Mutating a minibinder against an NlpC/P60 domain-containing protein

The target is an NlpC/P60 domain-containing protein: MWTDDWIGLPYAERGRGPEAFDCLGLWLALQQLRFGREIPDPDCTMQAALRQSVVDEFRPRFERVEIAEEGDALLFLSAGRPLHLGYALNNRDMLHIEAHSGSRVDCWRSMRWNGKLEGIYRVR

The starting minibinder is: QKPKFEFVEEFEENGFKVKLYKRRSGKYAIWVVKNKRLHPFYTDEEDKENAKEVLKKTVKKLLQ

Structure prediction before any mutation:
Amino acid sequence: MWTDDWIGLPYAERGRGPEAFDCLGLWLALQQLRFGREIPDPDCTMQAALRQSVVDEFRPRFERVEIAEEGDALLFLSAGRPLHLGYALNNRDMLHIEAHSGSRVDCWRSMRWNGKLEGIYRVR
Amino acid sequence: QKPKFEFVEEFEENGFKVKLYKRRSGKYAIWVVKNKRLHPFYTDEEDKENAKEVLKKTVKKLLQ
Repeated sequence: MWTDDWIGLPYAERGRGPEAFDCLGLWLALQQLRFGREIPDPDCTMQAALRQSVVDEFRPRFERVEIAEEGDALLFLSAGRPLHLGYALNNRDMLHIEAHSGSRVDCWRSMRWNGKLEGIYRVR
Repeated sequence: QKPKFEFVEEFEENGFKVKLYKRRSGKYAIWVVKNKRLHPFYTDEEDKENAKEVLKKTVKKLLQ
């Protein structure tokens, strides 16, 4: 499974690989790997990057969806602010990375994540 | 506890620094350094020299 290469990777703020990633860096790398997409890296905070990716340069290419498919961006809030990004594997599971853990697969429908989901965004 | 990506070598291609890695699967990948960032590219190649030839073409296409 292609996901085996992407589990257990360490976190680094602004990490873009190959040794370490942040949540945006991981999502960007997987877009290239799985879809051949070259999404511009805004080199800024995750909030500003997501706004630019969804709204500014790629607005005609992004769609808010209700049912996740592989590659969709899962945007999560913490205390009402966008803070985290997951790579959807399907409508239940995501591949993601957090500041104090390695990359892993989690169920984003779980009690920990379900209430924090702001939205699901698809590149066209 | 092997790393997910084993570093193989670093070289220059078309003026870009390129890092060649071997995944746990035995297939090769590269990371191209652009604007102090790494951009990964994967291949299905398990032979080092074949992988380098495929990746040289990918680097040229991507960065031009």

Every structure, gain, loss and tie described here is a computational estimate, not a measurement.

The first candidate carries Arg37→Gln in the binder's fourth strand. The starting design, our initial reference, has no reliable placement on the target, so Arg37 has no assignable contacts. Does the variant retain, exceed or fall short of the reference's predicted binding? It roughly retains it. The placement stays uncertain, and Arg37 is kept.

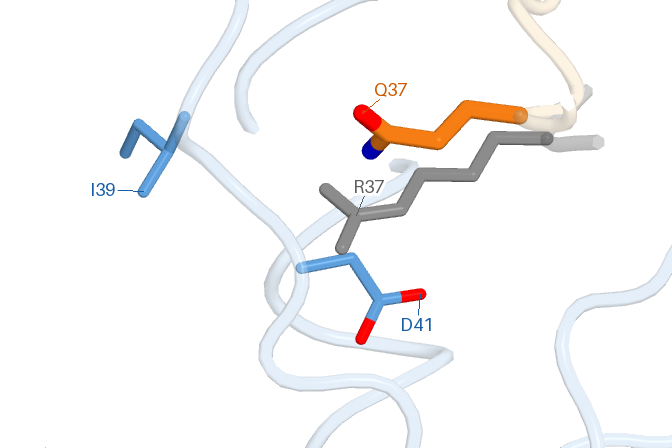
Arg37→Gln near target Ile39 and Asp41, with the old binder laid onto the new pose, the old side chain gray, the new one orange and target residues blue. In every panel, a dashed line is a polar contact in that particular model; the text goes by what most predictions agree on, which may be fewer bonds.

Binder Pro40, in the same strand, also has no definite partners. With Pro40→Ser, is predicted binding tightened or loosened? Loosened, by the look of it. Neither version docks convincingly, so contacts cannot explain the loss.

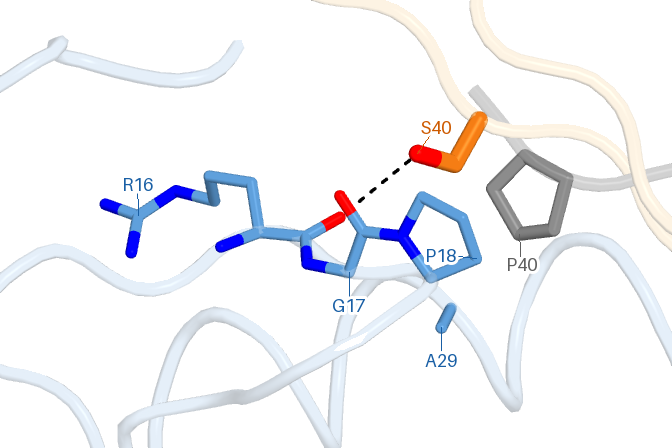
Pro40→Ser with target Arg16, Gly17, Pro18 and Ala29.

If I may ask, does Lys4→Tyr, at a binder loop position with no settled contacts, reduce the modelled hold on the target? No, the hold is about the same. The binder still lacks a dependable placement, so the tie says little about this position.

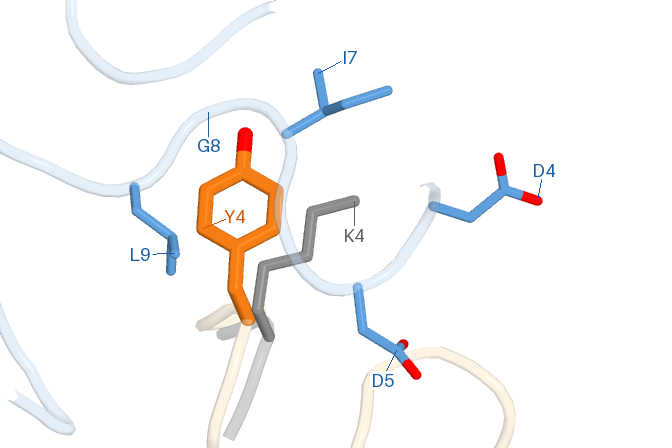
Lys4→Tyr with target Asp4, Asp5, Ile7, Gly8 and Leu9.

Back in the binder's fourth strand, the partners of His39 are likewise unknown. Does His39→Arg compromise predicted binding relative to the reference? No, it is a large improvement, and this candidate becomes the reference. The binder now docks in a defined way, with Arg39 lying against target Gln32 and Glu38 and forming a salt bridge to the latter. Either the packing or the charge pairing could be what settles it.

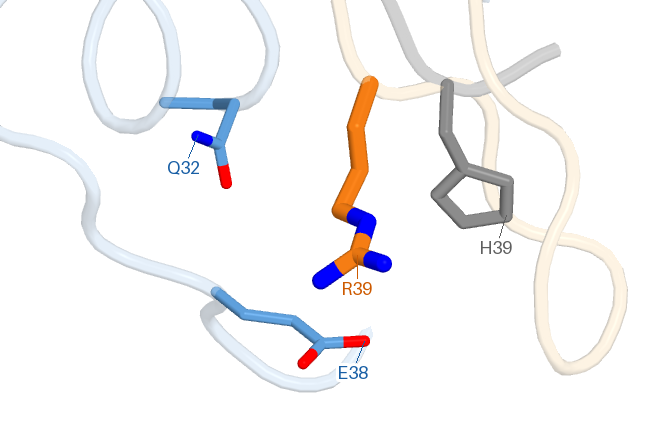
His39→Arg with target Gln32 and Glu38.

In this complex, binder Lys4 hydrogen-bonds to the backbone of target Asp4 and Ile7 and rests against Asp5 and Leu9. Does Lys4→Glu retain, exceed or fall short of the reference's computed binding? It falls far short. The defined placement is lost, probably because glutamate cannot donate hydrogen bonds to backbone carbonyls and brings negative charge beside two aspartates.

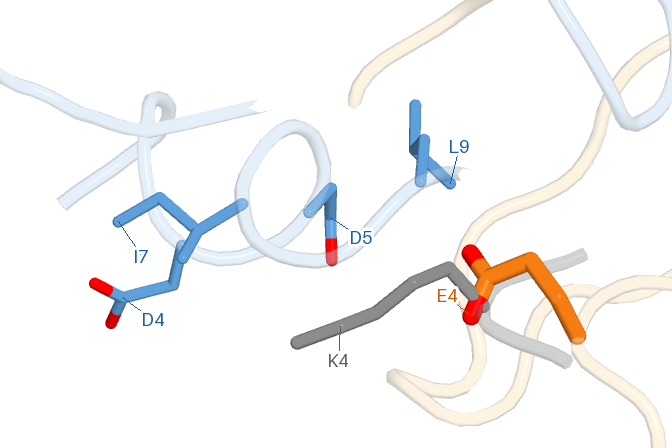
Lys4→Glu with target Asp4, Asp5, Ile7 and Leu9.

Tyr21, in the binder's second strand, touches target Pro18 and hydrogen-bonds to Glu19. With Tyr21→Phe, is modelled binding tightened or loosened? Greatly loosened, it appears. No reliable docking remains. Phenylalanine lacks only the hydroxyl, which suggests that the bond to target Glu19 matters.

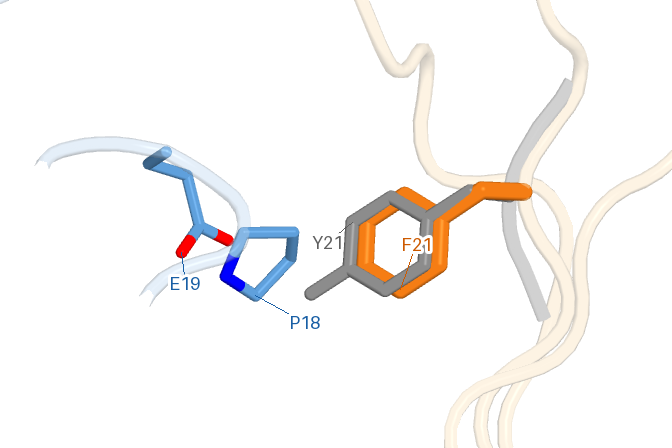
Tyr21→Phe with target Pro18 and Glu19.

Arg39→Leu replaces the binder residue that lies against target Gln32 and pairs with Glu38. Might it reduce the predicted hold? No, the hold becomes much firmer, and the Leu39 design is the new reference. Leucine touches the same two residues without a salt bridge, so the charge is evidently dispensable. A compact hydrophobic side chain may fit better against their methylene groups.

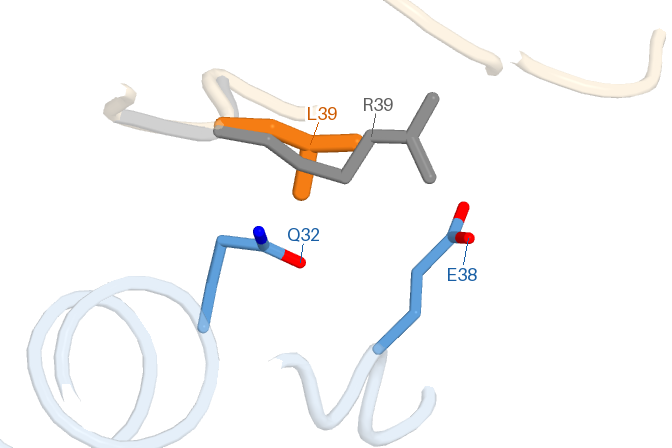
Arg39→Leu with target Gln32 and Glu38.

Val59, in the binder's helix, makes no lasting contact with the target. Does Val59→Ile compromise computed binding? Yes, severely. Isoleucine makes no lasting contact either, so the interface offers no explanation. The extra methyl group might disturb the binder's own packing.

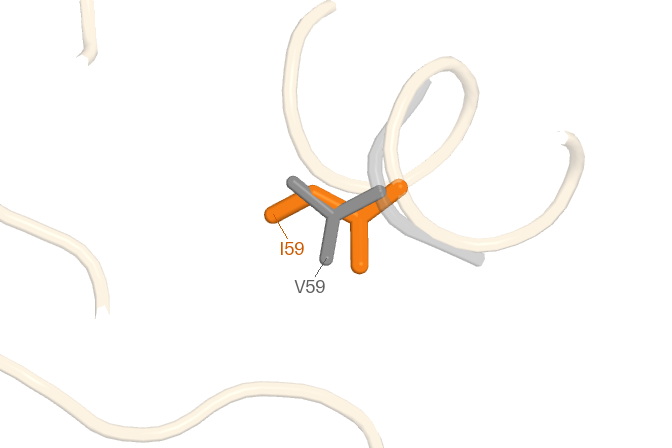
Val59→Ile, with no target residue near enough to draw.

Binder Arg37 now hydrogen-bonds to the backbone of target Ile39 and leans on Asp41. Does Arg37→Ile retain, exceed or fall short of the reference's predicted binding? It falls short. Isoleucine trades both contacts for one with target Glu38, while binder Lys34 loses its packing against that glutamate. These losses probably outweigh the gain. Glutamine's earlier tie comes from a design with no defined interface to lose.

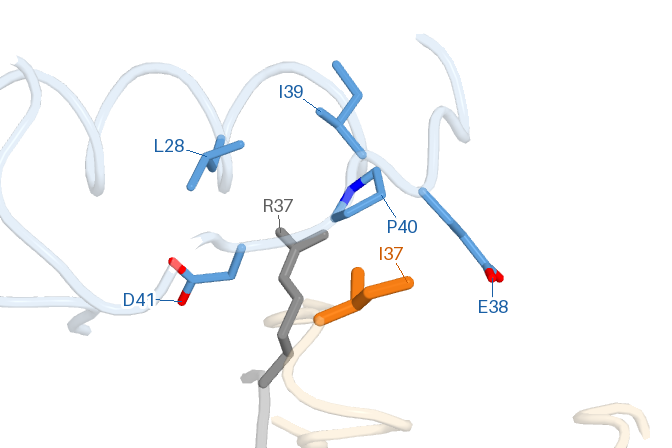
Arg37→Ile with target Leu28, Glu38, Ile39, Pro40 and Asp41.

Arg23, in the binder's second strand, sits against target Asp5 and forms a salt bridge with it. With Arg23→Glu, is binding expected to tighten or loosen? To loosen, and by a lot. The binder has no clear placement, plausibly because an attractive pair of charges becomes a repulsive one.

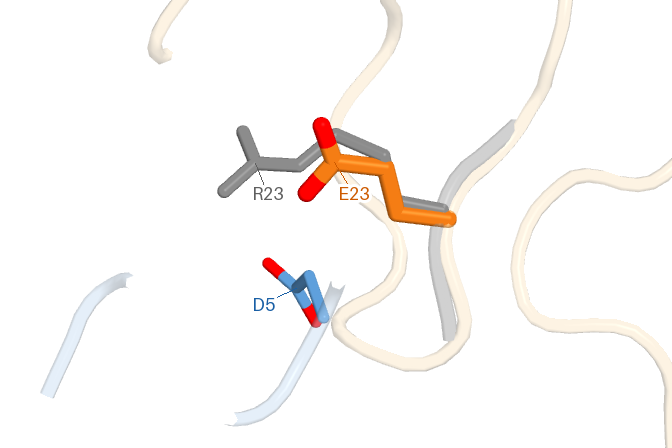
Arg23→Glu with target Asp5.

Tyr21→Phe comes up again, now in the binder carrying Leu39, where the tyrosine still touches target Pro18 and bonds to Glu19. May I ask whether it reduces the modelled hold here? Yes, the hold is sharply reduced. Docking again becomes uncertain, so the hydroxyl seems necessary in both backgrounds.

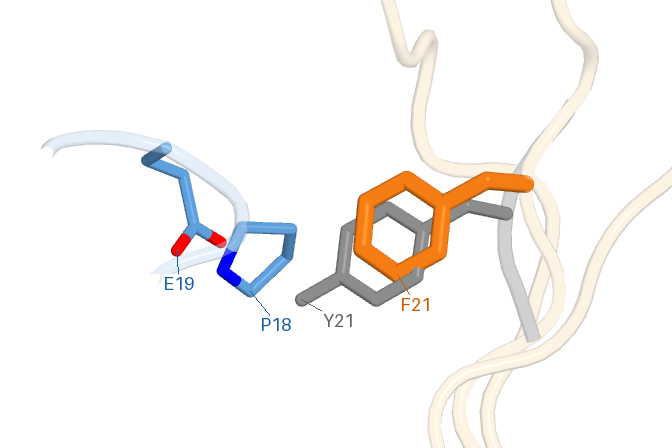
Tyr21→Phe beside target Pro18 and Glu19.

Binder Pro40 now nestles against Ala29, Gln32 and Leu33, in a helical part of the target. Does Pro40→Val compromise predicted binding? Yes, heavily. That packing gives way to a hydrogen bond from the valine's backbone to target Gln32. Elsewhere, binder Tyr21 gains packing with target Glu19, and binder Trp31 with target Gly17. Binder Arg37 leaves target Ile39 and Asp41 for the backbone of Glu38, against which binder Lys34 no longer packs. Since serine also fares worse, the rigid proline ring may both fit the helix and position the binder's strand.

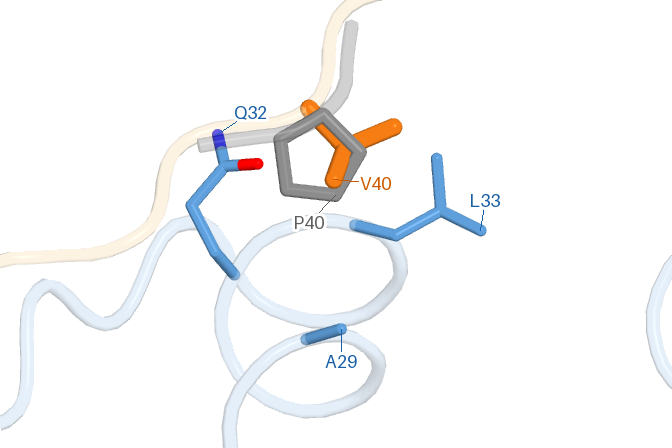
Pro40→Val with target Ala29, Gln32 and Leu33.

Lys34, in the binder's third strand, lies against target Glu38 and forms a salt bridge with it. Does Lys34→Trp retain, exceed or fall short of the reference's computed binding? It falls far short. Tryptophan still touches the glutamate, but its bulk apparently cannot replace the charge pairing.

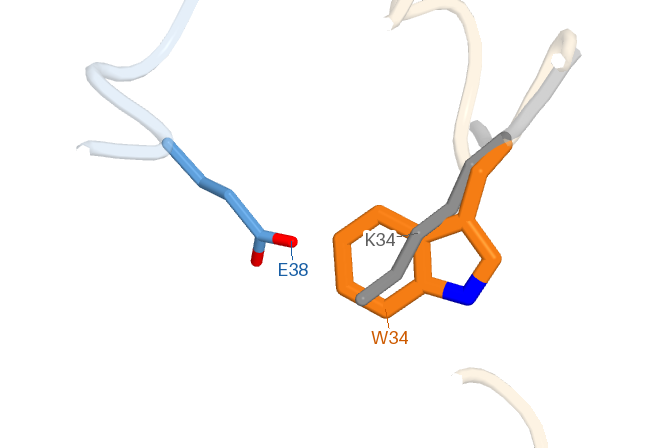
Lys34→Trp with target Glu38.

Binder Leu39 rests on target Gln32 and Glu38. With Leu39→Ile, is predicted binding tightened or loosened? Much loosened, by the look of it. The complex loses its defined arrangement, so hydrophobicity alone seems insufficient. Isoleucine branches next to the backbone, unlike leucine and arginine, and that shape, like histidine's ring, may fit poorly here.

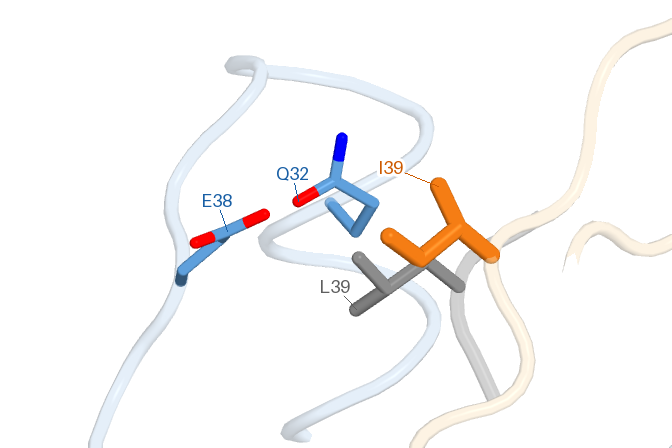
Leu39→Ile with target Gln32 and Glu38.

Lys34→His changes the binder's salt-bridge partner for target Glu38. Would it reduce the modelled hold? Yes, greatly. Histidine makes a hydrogen bond to the glutamate, but it is shorter than lysine and mostly uncharged. Together with the tryptophan result, this points to a need for positive charge with enough reach.

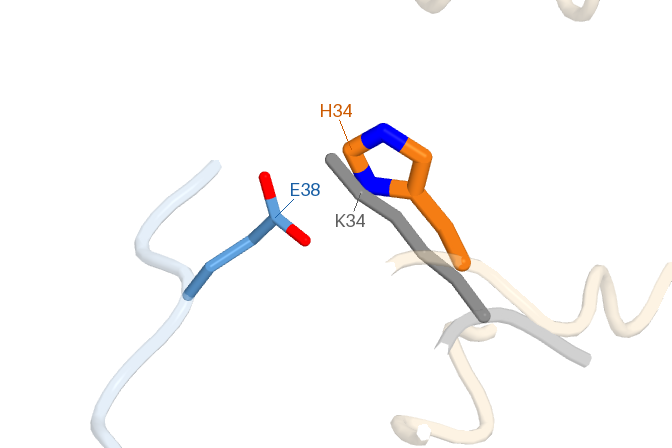
Lys34→His with target Glu38.

In the binder's loop, Lys4 still bonds to the backbone of target Asp4 and Ile7 and touches Asp5 and Leu9. Does Lys4→Asn compromise predicted binding? No, it is an improvement, and the mutation is kept. Asparagine preserves the packing and bonds to the backbone of target Asp5 and Ile7. Binder Arg24 also gains hydrogen bonds to the backbone of target Asp4 and Ile7, and from its own backbone to Asp5. The short amide can donate hydrogen bonds, unlike glutamate, and may leave room for the arginine to approach.

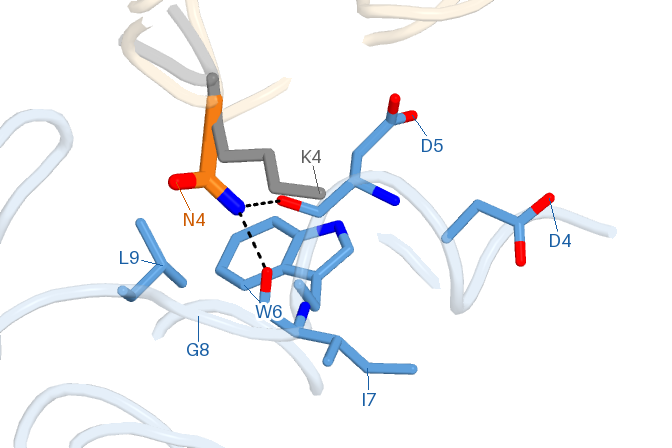
Lys4→Asn with target Asp4, Asp5, Trp6, Ile7, Gly8 and Leu9.

The best design overall carries Lys4→Asn and His39→Leu and is predicted to bind far better than the start: QKPNFEFVEEFEENGFKVKLYKRRSGKYAIWVVKNKRLLPFYTDEEDKENAKEVLKKTVKKLLQ

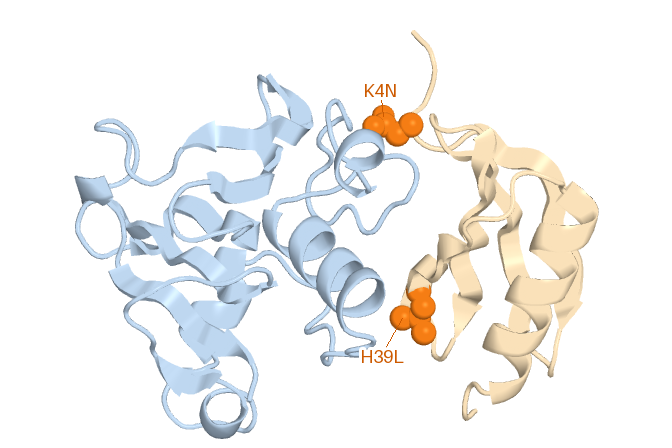
The final complex, with the target pale blue, the binder pale orange and the mutated side chains, Asn4 and Leu39, as orange spheres.

Against target Ala29, Gln32, Leu33 and Glu38, the predictions favor closely fitting nonpolar side chains, namely binder Leu39 and Pro40. At the target's acidic residues they favor complementary partners: binder Arg23 for Asp5, binder Lys34 for Glu38 and the hydroxyl of binder Tyr21 for Glu19. The backbone of the target's loops suits hydrogen-bond donors, here binder Asn4, Arg24 and Arg37. The binder's aromatic Phe5, Trp31, Phe41 and Tyr42 complete the modelled interface, though no candidate tests them.

The predictions disfavor glutamate at binder positions 4 and 23, losing the hydroxyl at 21 or the charge at 34, isoleucine at 37 or 39, and serine or valine at 40. Mutations that look conservative deserve caution too, even away from the interface, as with binder Val59→Ile.